Q: The target is a bacterial PIN domain-containing protein, with this sequence: MVIKELRGKTAGLATMIFIYHLEDHPKYVAATEKLFDGIEHGSCRAVTSILTLIELLIKPKREGNLIAVSDYRDLILTFPNLTVMDVDLRVSDIASDLRARYKIRMPDAIQLATAMTGGAQHFITNDDGLKKVKDINIILLDEFPLP

The starting minibinder is: DQDARIDALLAGIEAALPRLPDGELRRRFTERYRDLSSRIEQSRRGEGNQTGRAALRMLPRILLREVQAAVQ

Computed backbone of the complex, before any changes:
């Protein structure tokens, strides 16, 4: 089972994982609830790029919802067992290599490079197009058991 | 019962606030608690927008953890 596979491990998280959870996506929210529950209680650890915060804040800023902006920032930066990593020289080098080899979009390359730099064994995403990346084990949200 | 879980978390925060060792720290956490509690109640009455509602389910756990850590 996907949750058991993550036990004791570190997972990289794509931005859409956070978006689906925060917006109660009807298809994926059950899976993201299990994932974030496991992270909160320490069953697994998570890493994501600072790019996640950039992308999460776009919608509430567009709506002028400053309270949601503050809430999302607080949540992402203080969530237990979640590390938000900068795009530093090491991440940049790995991201450019991934994009050159796989023709993936730059945000995806940055998130994958972040996961690899952060020591993640798995990368969790909703994009099945990323399965072609062999540098890290890709887990799709569709692979999570349904309730 | 998600409401019941949230209410239990809020009760836990309220119980932990008097145990904070510093009066200024207690004041700051109390303000955050009151603000969060008020916003959750507004959300339950159908006030506020959809973008912020999911965060209100998660923020009580974060605040409780911060208060408990500061009590130590």
């Amino acid at each position: 089972m996907v949750i058991k596979e993550l036990r004791g491990k570190t997972a990289g998280l794509a931005t859409m994982i956070f978006i689906y959870h925060l917006e109660d996506h009807p298809k994926y929210v059950a899976a993201t609830e299990k994932l974030f529950d496991g992270i909160e209680h320490g069953s697994c650890r998570a890493v994501t790029s600072i790019l996640t915060l950039i992308e999460l804040l776009i919608k509430p800023k567009r709506e002028g919802n400053l309270i949601a902006v503050s809430d999302y920032r607080d949540l992402i930066l203080t969530f237990p067992n979640l590390t938000v990593m900068d795009v530093d020289l090491r991440v940049s080098d790995i991201a450019s290599d991934l994009r050159a080899r796989y023709k993936i979009r730059m945000p995806d390359a940055i998130q994958l490079a972040t996961a690899m730099t952060g020591g993640a064994q798995h990368f969790i995403t909703n994009d099945d197009g990323l399965k072609k990346v062999k540098d890290i084990n890709i887990i799709l949200l569709d692979e999570f058991p349904l309730p | 019962d998600q409401d019941a879980r949230i209410d239990a978390l809020l009760a836990g925060i309220e119980a932990a606030l008097p145990r904070l060792p510093d009066g200024e720290l207690r004041r700051r956490f109390t303000e955050r608690y009151r603000d969060l509690s008020s916003r959750i109640e507004q959300s339950r009455r159908g006030e506020g927008n959809q973008t912020g509602r999911a965060a209100l389910r998660m923020l009580p756990r974060i605040l409780l953890r911060e208060v408990q850590a500061a009590v130590q």

A: All structures and outcomes discussed here are computed rather than measured, and real binding may differ.

Q: What does R57H/I62V do to the binder?

A: Predicted binding is essentially unchanged. Both changes shorten side chains in the binder's third helix, but neither version settles on the target, so there are no contacts to compare. The starting design remains the parent.

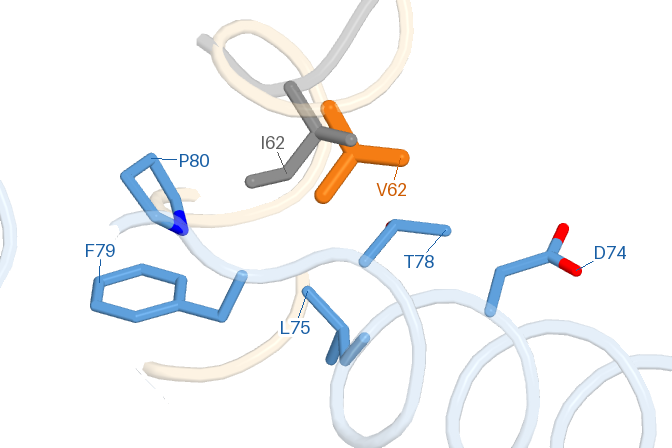
I62V near target L75, T78 and F79, with the old side chain in gray, the new one in orange and target residues in blue. These views use one predicted model apiece and draw its polar contacts as dashes; the text follows the consensus of the predictions, so the two can differ.

Q: And I62H/E66T, in the same helix?

A: This mutant comes out about level in the prediction. Making binder position 62 more polar and removing the charge at 66 still gives no definite binding position, and the parent stays.

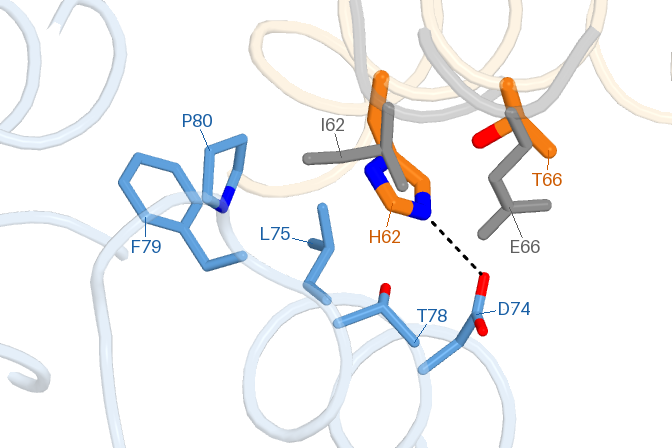
I62H/E66T with target D74, L75, T78, F79 and P80.

Q: What about A54Q/R61N?

A: It is predicted to bind more tightly, and becomes the parent. The third helix now docks in a defined way. Binder Q54 lies against target H21, D24, V29 and E33 and hydrogen-bonds to D24 and E33, while binder N61 hydrogen-bonds to target E40. Amides can donate hydrogen bonds to these acids, which may help position the helix, though the credit cannot be divided between the changes.

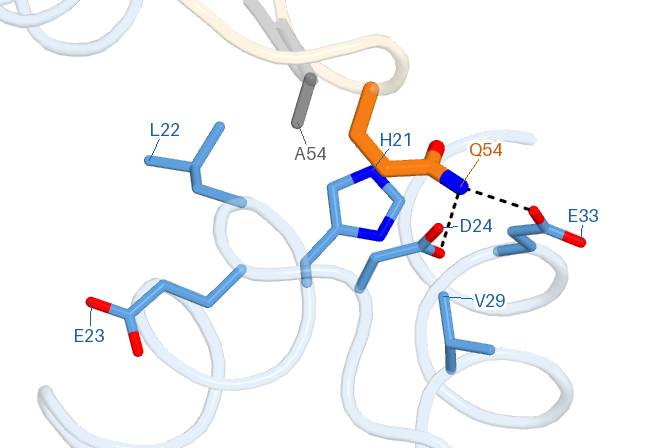
A54Q among target H21, D24, V29 and E33.

Q: How does R39K/Q54R fare?

A: It is expected to reduce affinity, and is dropped. In the second helix, binder K39 keeps the arginine's salt bridge to target D71 and adds contacts with I67 and S70. Binder R54 forms salt bridges with target D24 and E33. However, the binder shifts, and its R5 and R32 lose their salt bridges to target E40 and D74. Losses elsewhere may outweigh the local gains.

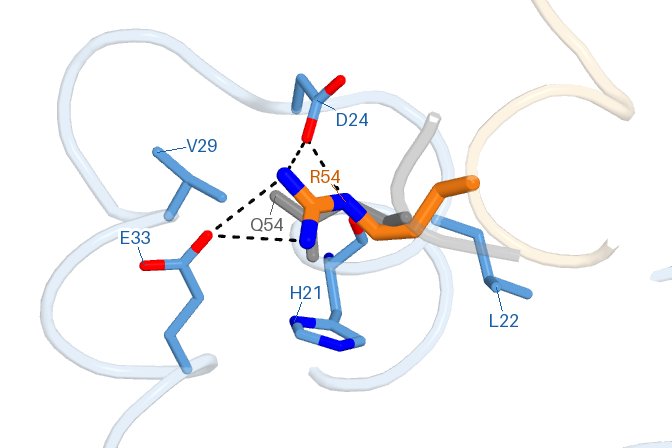
Q54R beside target H21, L22, D24 and E33.

Q: What if R39K is made alone?

A: Predicted binding is reduced, so arginine stays. Lysine still pairs with target D71, but binder R53 stops packing against target D24. The contacts do not explain this well, but keeping the charge appears insufficient. R39K could therefore account for some of the previous mutant's decline.

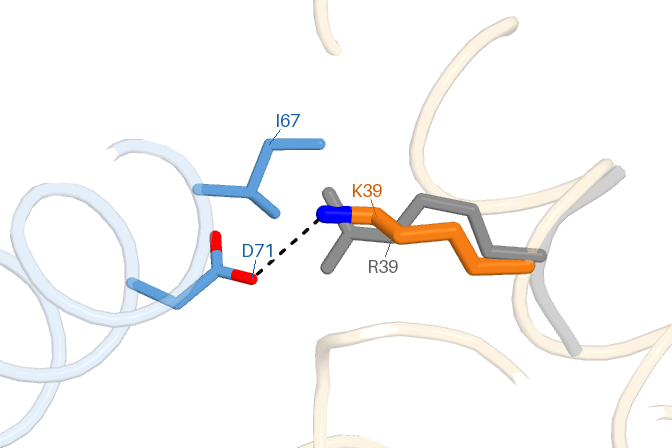
R39K with target I67 and D71.

Q: What happens with Q54L/R65Y?

A: It is predicted to bind far more weakly, and the docking becomes uncertain. Leucine cannot make the hydrogen bonds that binder Q54 makes to target D24 and E33. Tyrosine replaces the flexible, charged binder R65, which rests on target P80. Either could be responsible, and neither is kept.

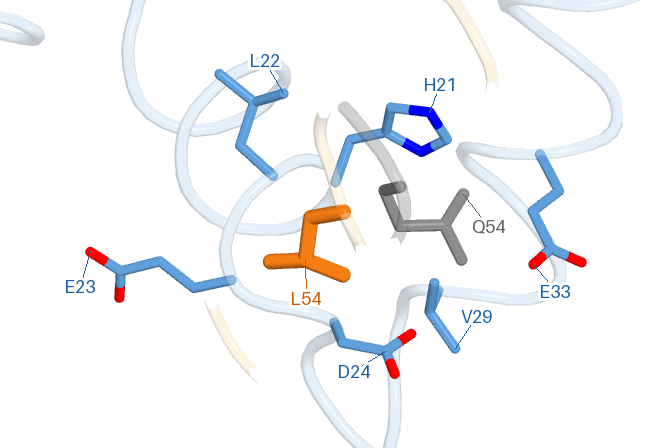
Q54L laid onto the parent's pose, near target H21, D24 and E33.

Q: And R65F/E66D?

A: This falls far behind in the prediction, with no reliable placement. Binder E66 sits near the like-charged target D74, and aspartate retains that charge. Phenylalanine puts a rigid ring where binder R65 meets target P80. An aromatic at 65 is common to this mutant and the previous one, which is suggestive, but each has another change.

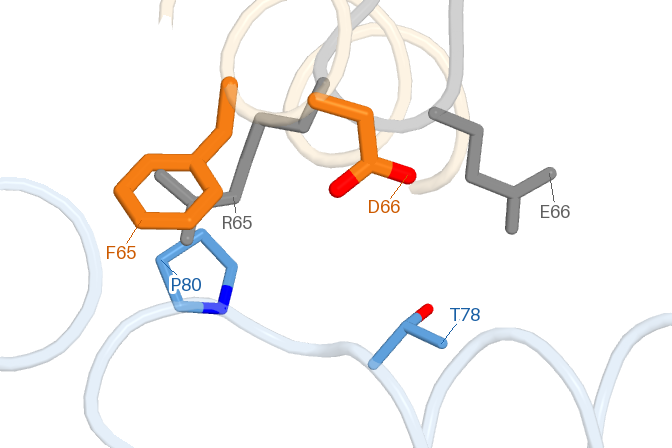
R65F/E66D near target T78 and P80.

Q: What does T51D/R53F do?

A: Predicted binding is greatly reduced, and no clear complex forms. Binder T51, in the loop before the third helix, hydrogen-bonds to target D71, which an aspartate would probably repel. Phenylalanine also removes the salt bridge from binder R53 to target D24. Both changes make the binder less positive opposite an acidic surface.

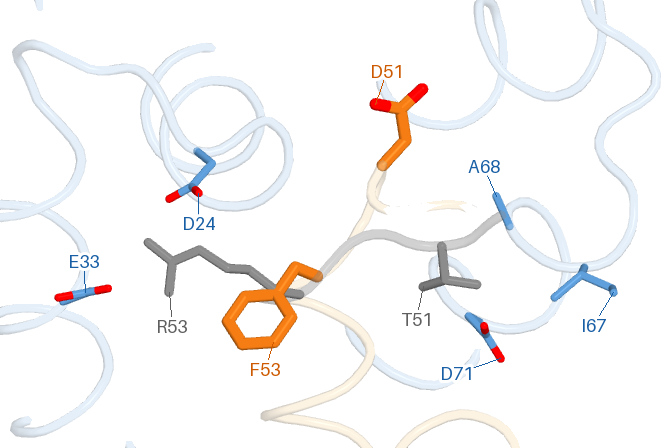
T51D/R53F laid onto the parent's pose, with target D24, E33 and D71.

Q: How about R53L/A55Q?

A: The mutant is predicted to bind much worse, without a settled position. Leucine cannot pair with target D24 as binder R53 does. Binder A55 just grazes target L22, Y72 and L75, and a longer, polar glutamine may fit poorly against that mostly hydrophobic patch.

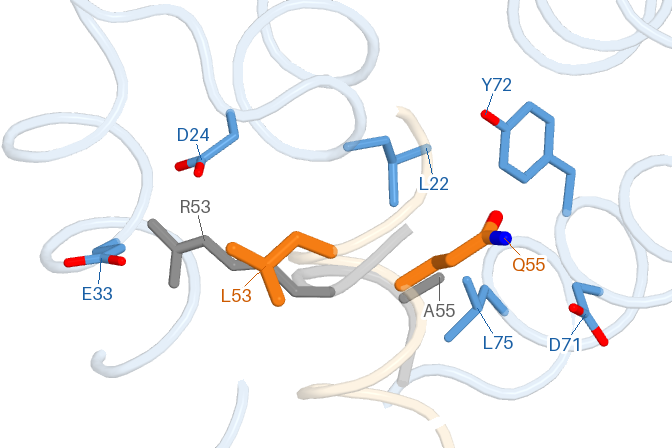
R53L/A55Q with target L22, D24, Y72 and L75.

Q: And R53H/A55K at the same positions?

A: These changes are expected to reduce affinity sharply, again leaving the docking unresolved. Histidine is shorter than arginine and mostly neutral, so it is an unlikely substitute in the salt bridge to target D24. Lysine supplies a positive charge at binder position 55, but that position faces target L22, Y72 and L75.

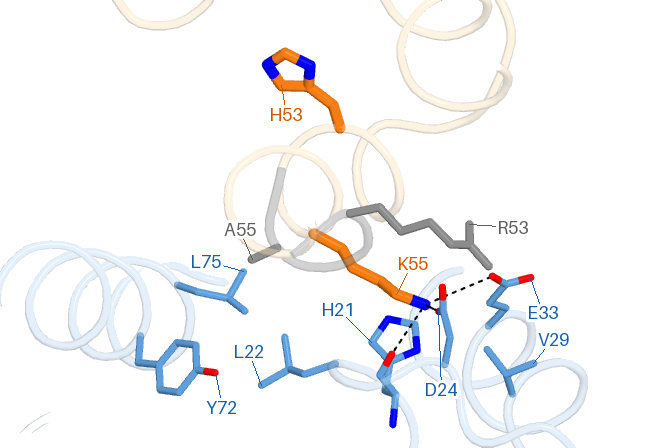
R53H/A55K near target L22, D24, Y72 and L75.

Q: What comes of M58F/L59Y?

A: It comes out far behind in the prediction, and the binder loses its defined position. Binder M58 nestles against target H21, F36, L75 and F79, and binder L59 rests on target D71. Methionine can bend to fit such a surface, whereas rigid rings may hold the helix away from it.

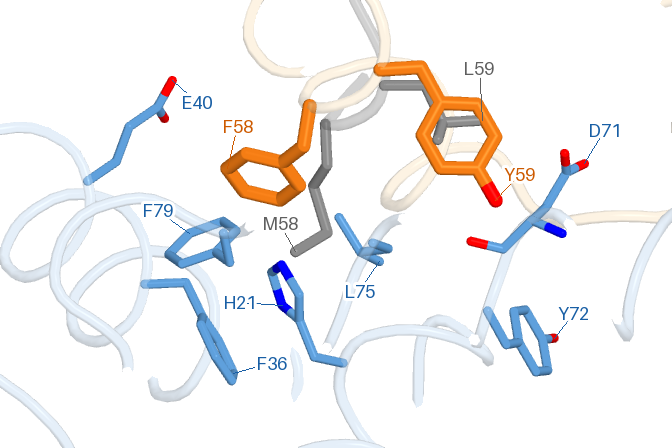
M58F/L59Y with target H21, F36, D71, L75 and F79.

Q: What about N61K/I62Y?

A: Predicted binding drops steeply, with no dependable arrangement of the chains. Binder N61 hydrogen-bonds to target E40, and lysine could in principle pair with that acid. Binder I62 fits against target L75, T78 and F79, where tyrosine may be too large. The pair does not reveal which change matters.

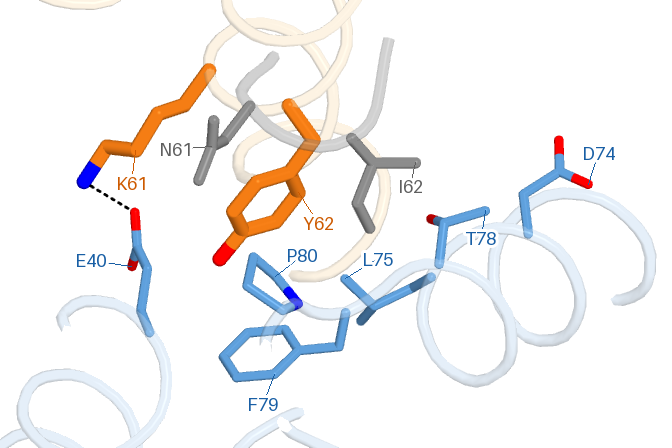
N61K/I62Y beside target E40, L75, T78 and F79.

Q: And A55D/R65Y?

A: This mutant is predicted to bind far worse, and its placement is unclear. Aspartate brings a charge to the patch around target L22, Y72 and L75, while tyrosine again replaces binder R65 at target P80. Glutamine, lysine and aspartate at 55 all accompany large losses, consistent with a need for something small and nonpolar, though none appears alone. The parent still carries only A54Q/R61N.

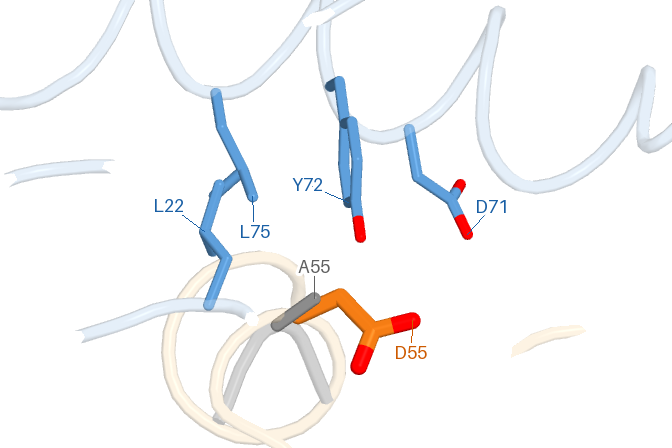
A55D laid onto the parent's pose, near target L22, D71, Y72 and L75.

Q: What does L56Q do?

A: It is expected to enhance affinity, and is carried forward. Binder L56 has no consistent contact, whereas glutamine lies against target D71 and hydrogen-bonds to it. The binder shifts, and its R39 now packs against target S70 and D71 and gains a salt bridge to D74. Binder R5 and R32 lose their salt bridges, and binder Q50 loses a backbone hydrogen bond to target N65. A firmer hold around D71 seems to outweigh those losses.

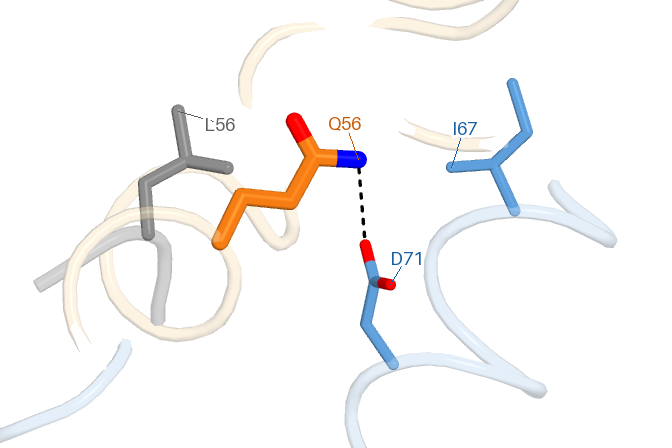
L56Q with target I67 and D71.

Q: From this parent, how does E47D/Q56Y fare?

A: Predicted binding is much reduced, so Q56 stays. Binder Y56 still touches and hydrogen-bonds to target D71, while the shorter D47 gives up a faint loop contact with target I67. Despite new hydrogen bonds elsewhere, binder R39 loses its packing on target S70 and D71, and binder A55 loses its packing on D71. The ring may disturb its neighbors, although E47D could contribute.

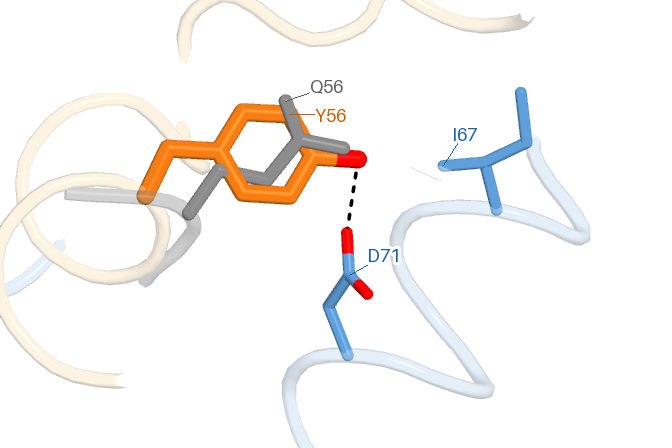
Q56Y next to target I67 and D71.

Q: What about G52A, in the loop?

A: Predicted binding is about the same, and the change is not kept. Binder G52 only brushes target D71 and Y72, whereas alanine packs against A68 and D71. Binder T51 also gains a backbone hydrogen bond to target Y72. There seems to be room for a methyl group, but the extra contact brings no clear benefit.

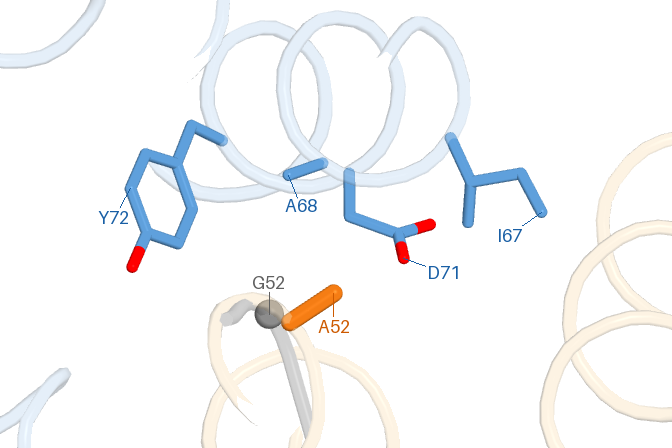
G52A among target I67, A68, D71 and Y72.

Q: And Q56F alone?

A: It is predicted to bind much more weakly, with no stable docking. Phenylalanine cannot hydrogen-bond to target D71. That is probably only part of the reason, since leucine allows docking without this bond and the tyrosine mutant does poorly with it. Aromatic bulk at binder position 56 seems unfavorable in itself.

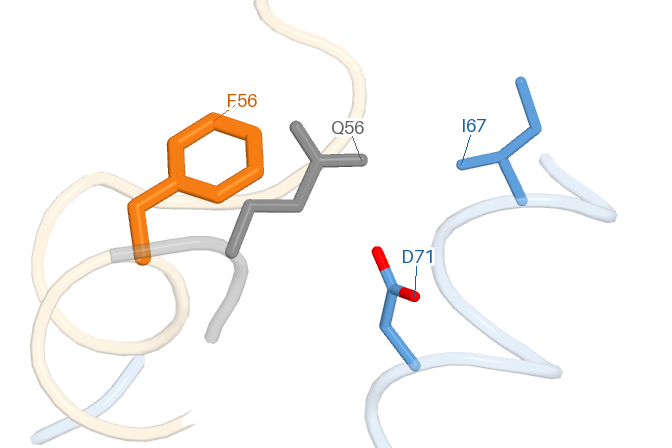
Q56F with target I67 and D71.

Q: What happens with Q54L/L59K?

A: It lands far behind in the prediction, and the interface is no longer well defined. In this parent, binder Q54 packs on target H21 and L22, so lost hydrogen bonds to the acids are not an obvious explanation. Binder L59 lies across target D71, D74 and L75. Lysine might seem suited to those acids, but may not replace leucine's close packing. Neither change is kept.

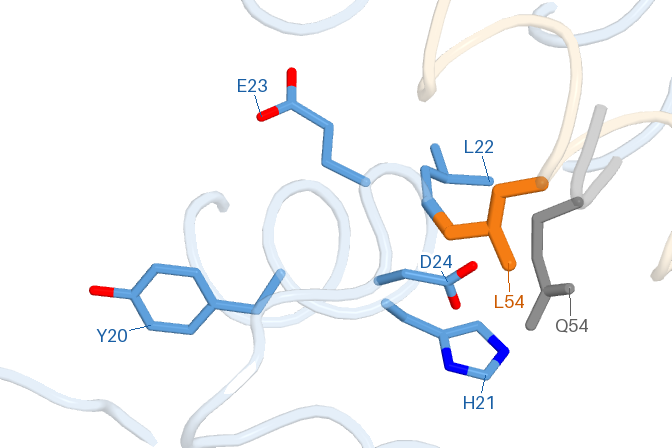
Q54L near target H21, L22 and D24.

Q: And N49S/N61Q?

A: Predicted binding is improved, and both changes are kept. In the loop, binder S49 retains the hydrogen bond to target N65 and adds one to E63. Binder T51 now also hydrogen-bonds to target E63 and packs on P60. Binder Q61 gives up the hydrogen bond to target E40 and hardly reaches it, while binder R65 comes to rest against that acid. The smaller serine may let the loop sit closer, but neither change is isolated.

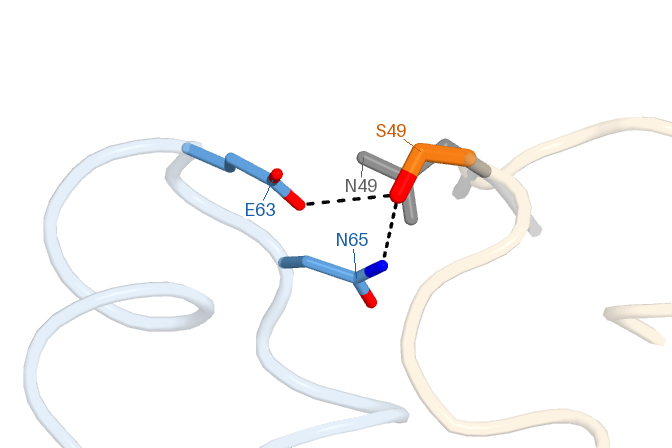
N49S with target E63 and N65.

Q: Which design is best overall?

A: That mutant, which is N49S/A54Q/L56Q/R61Q relative to the start. It is predicted to bind far better than the starting design, with a confidently modelled interface.

Its sequence is: DQDARIDALLAGIEAALPRLPDGELRRRFTERYRDLSSRIEQSRRGEGSQTGRQAQRMLPQILLREVQAAVQ

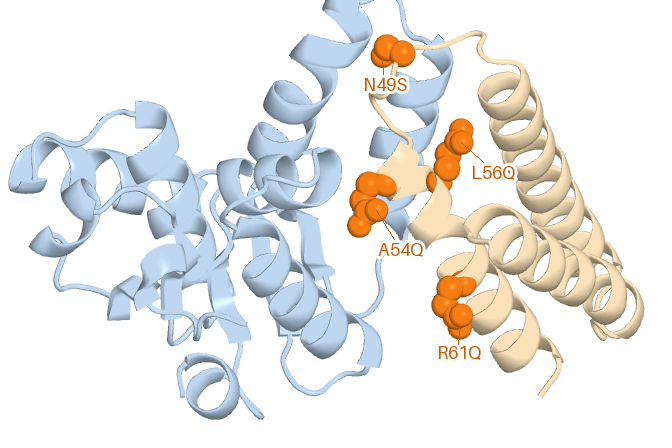
The final complex, with the target in pale blue, the binder in pale orange and side chains that differ from the start as orange spheres.

Q: What does this target want from a binder?

A: The predictions favor a helix with a compact nonpolar face, bordered by groups that pair with the target's acids. At the center, binder A55, M58, L59 and I62 cover a surface including target H21, Y72, L75, T78 and F79. A small residue seems to suit 55, and nonaromatic hydrophobic residues suit the others.

Around that center, the predictions favor glutamine at binder position 56, hydrogen-bonding to target D71, and arginine at 39, pairing with D71 and D74. Binder R57 pairs with target D24, and binder R65 pairs with E40 and hydrogen-bonds to H41. Binder Q54 rests on target L22, and the small hydroxyl side chains of binder S49 and T51 hold the loop against target E63 and N65.

The clearest changes to avoid on the binder are phenylalanine at 56 and lysine at 39, each unfavorable alone. Evidence from paired changes also argues against aromatics at 58, 59, 62 and 65, larger polar residues at 55, leucine at 54, an acid at 51 and replacing R53. Throughout, the predictions favor side chains that reach their partners while leaving the neighboring packing intact.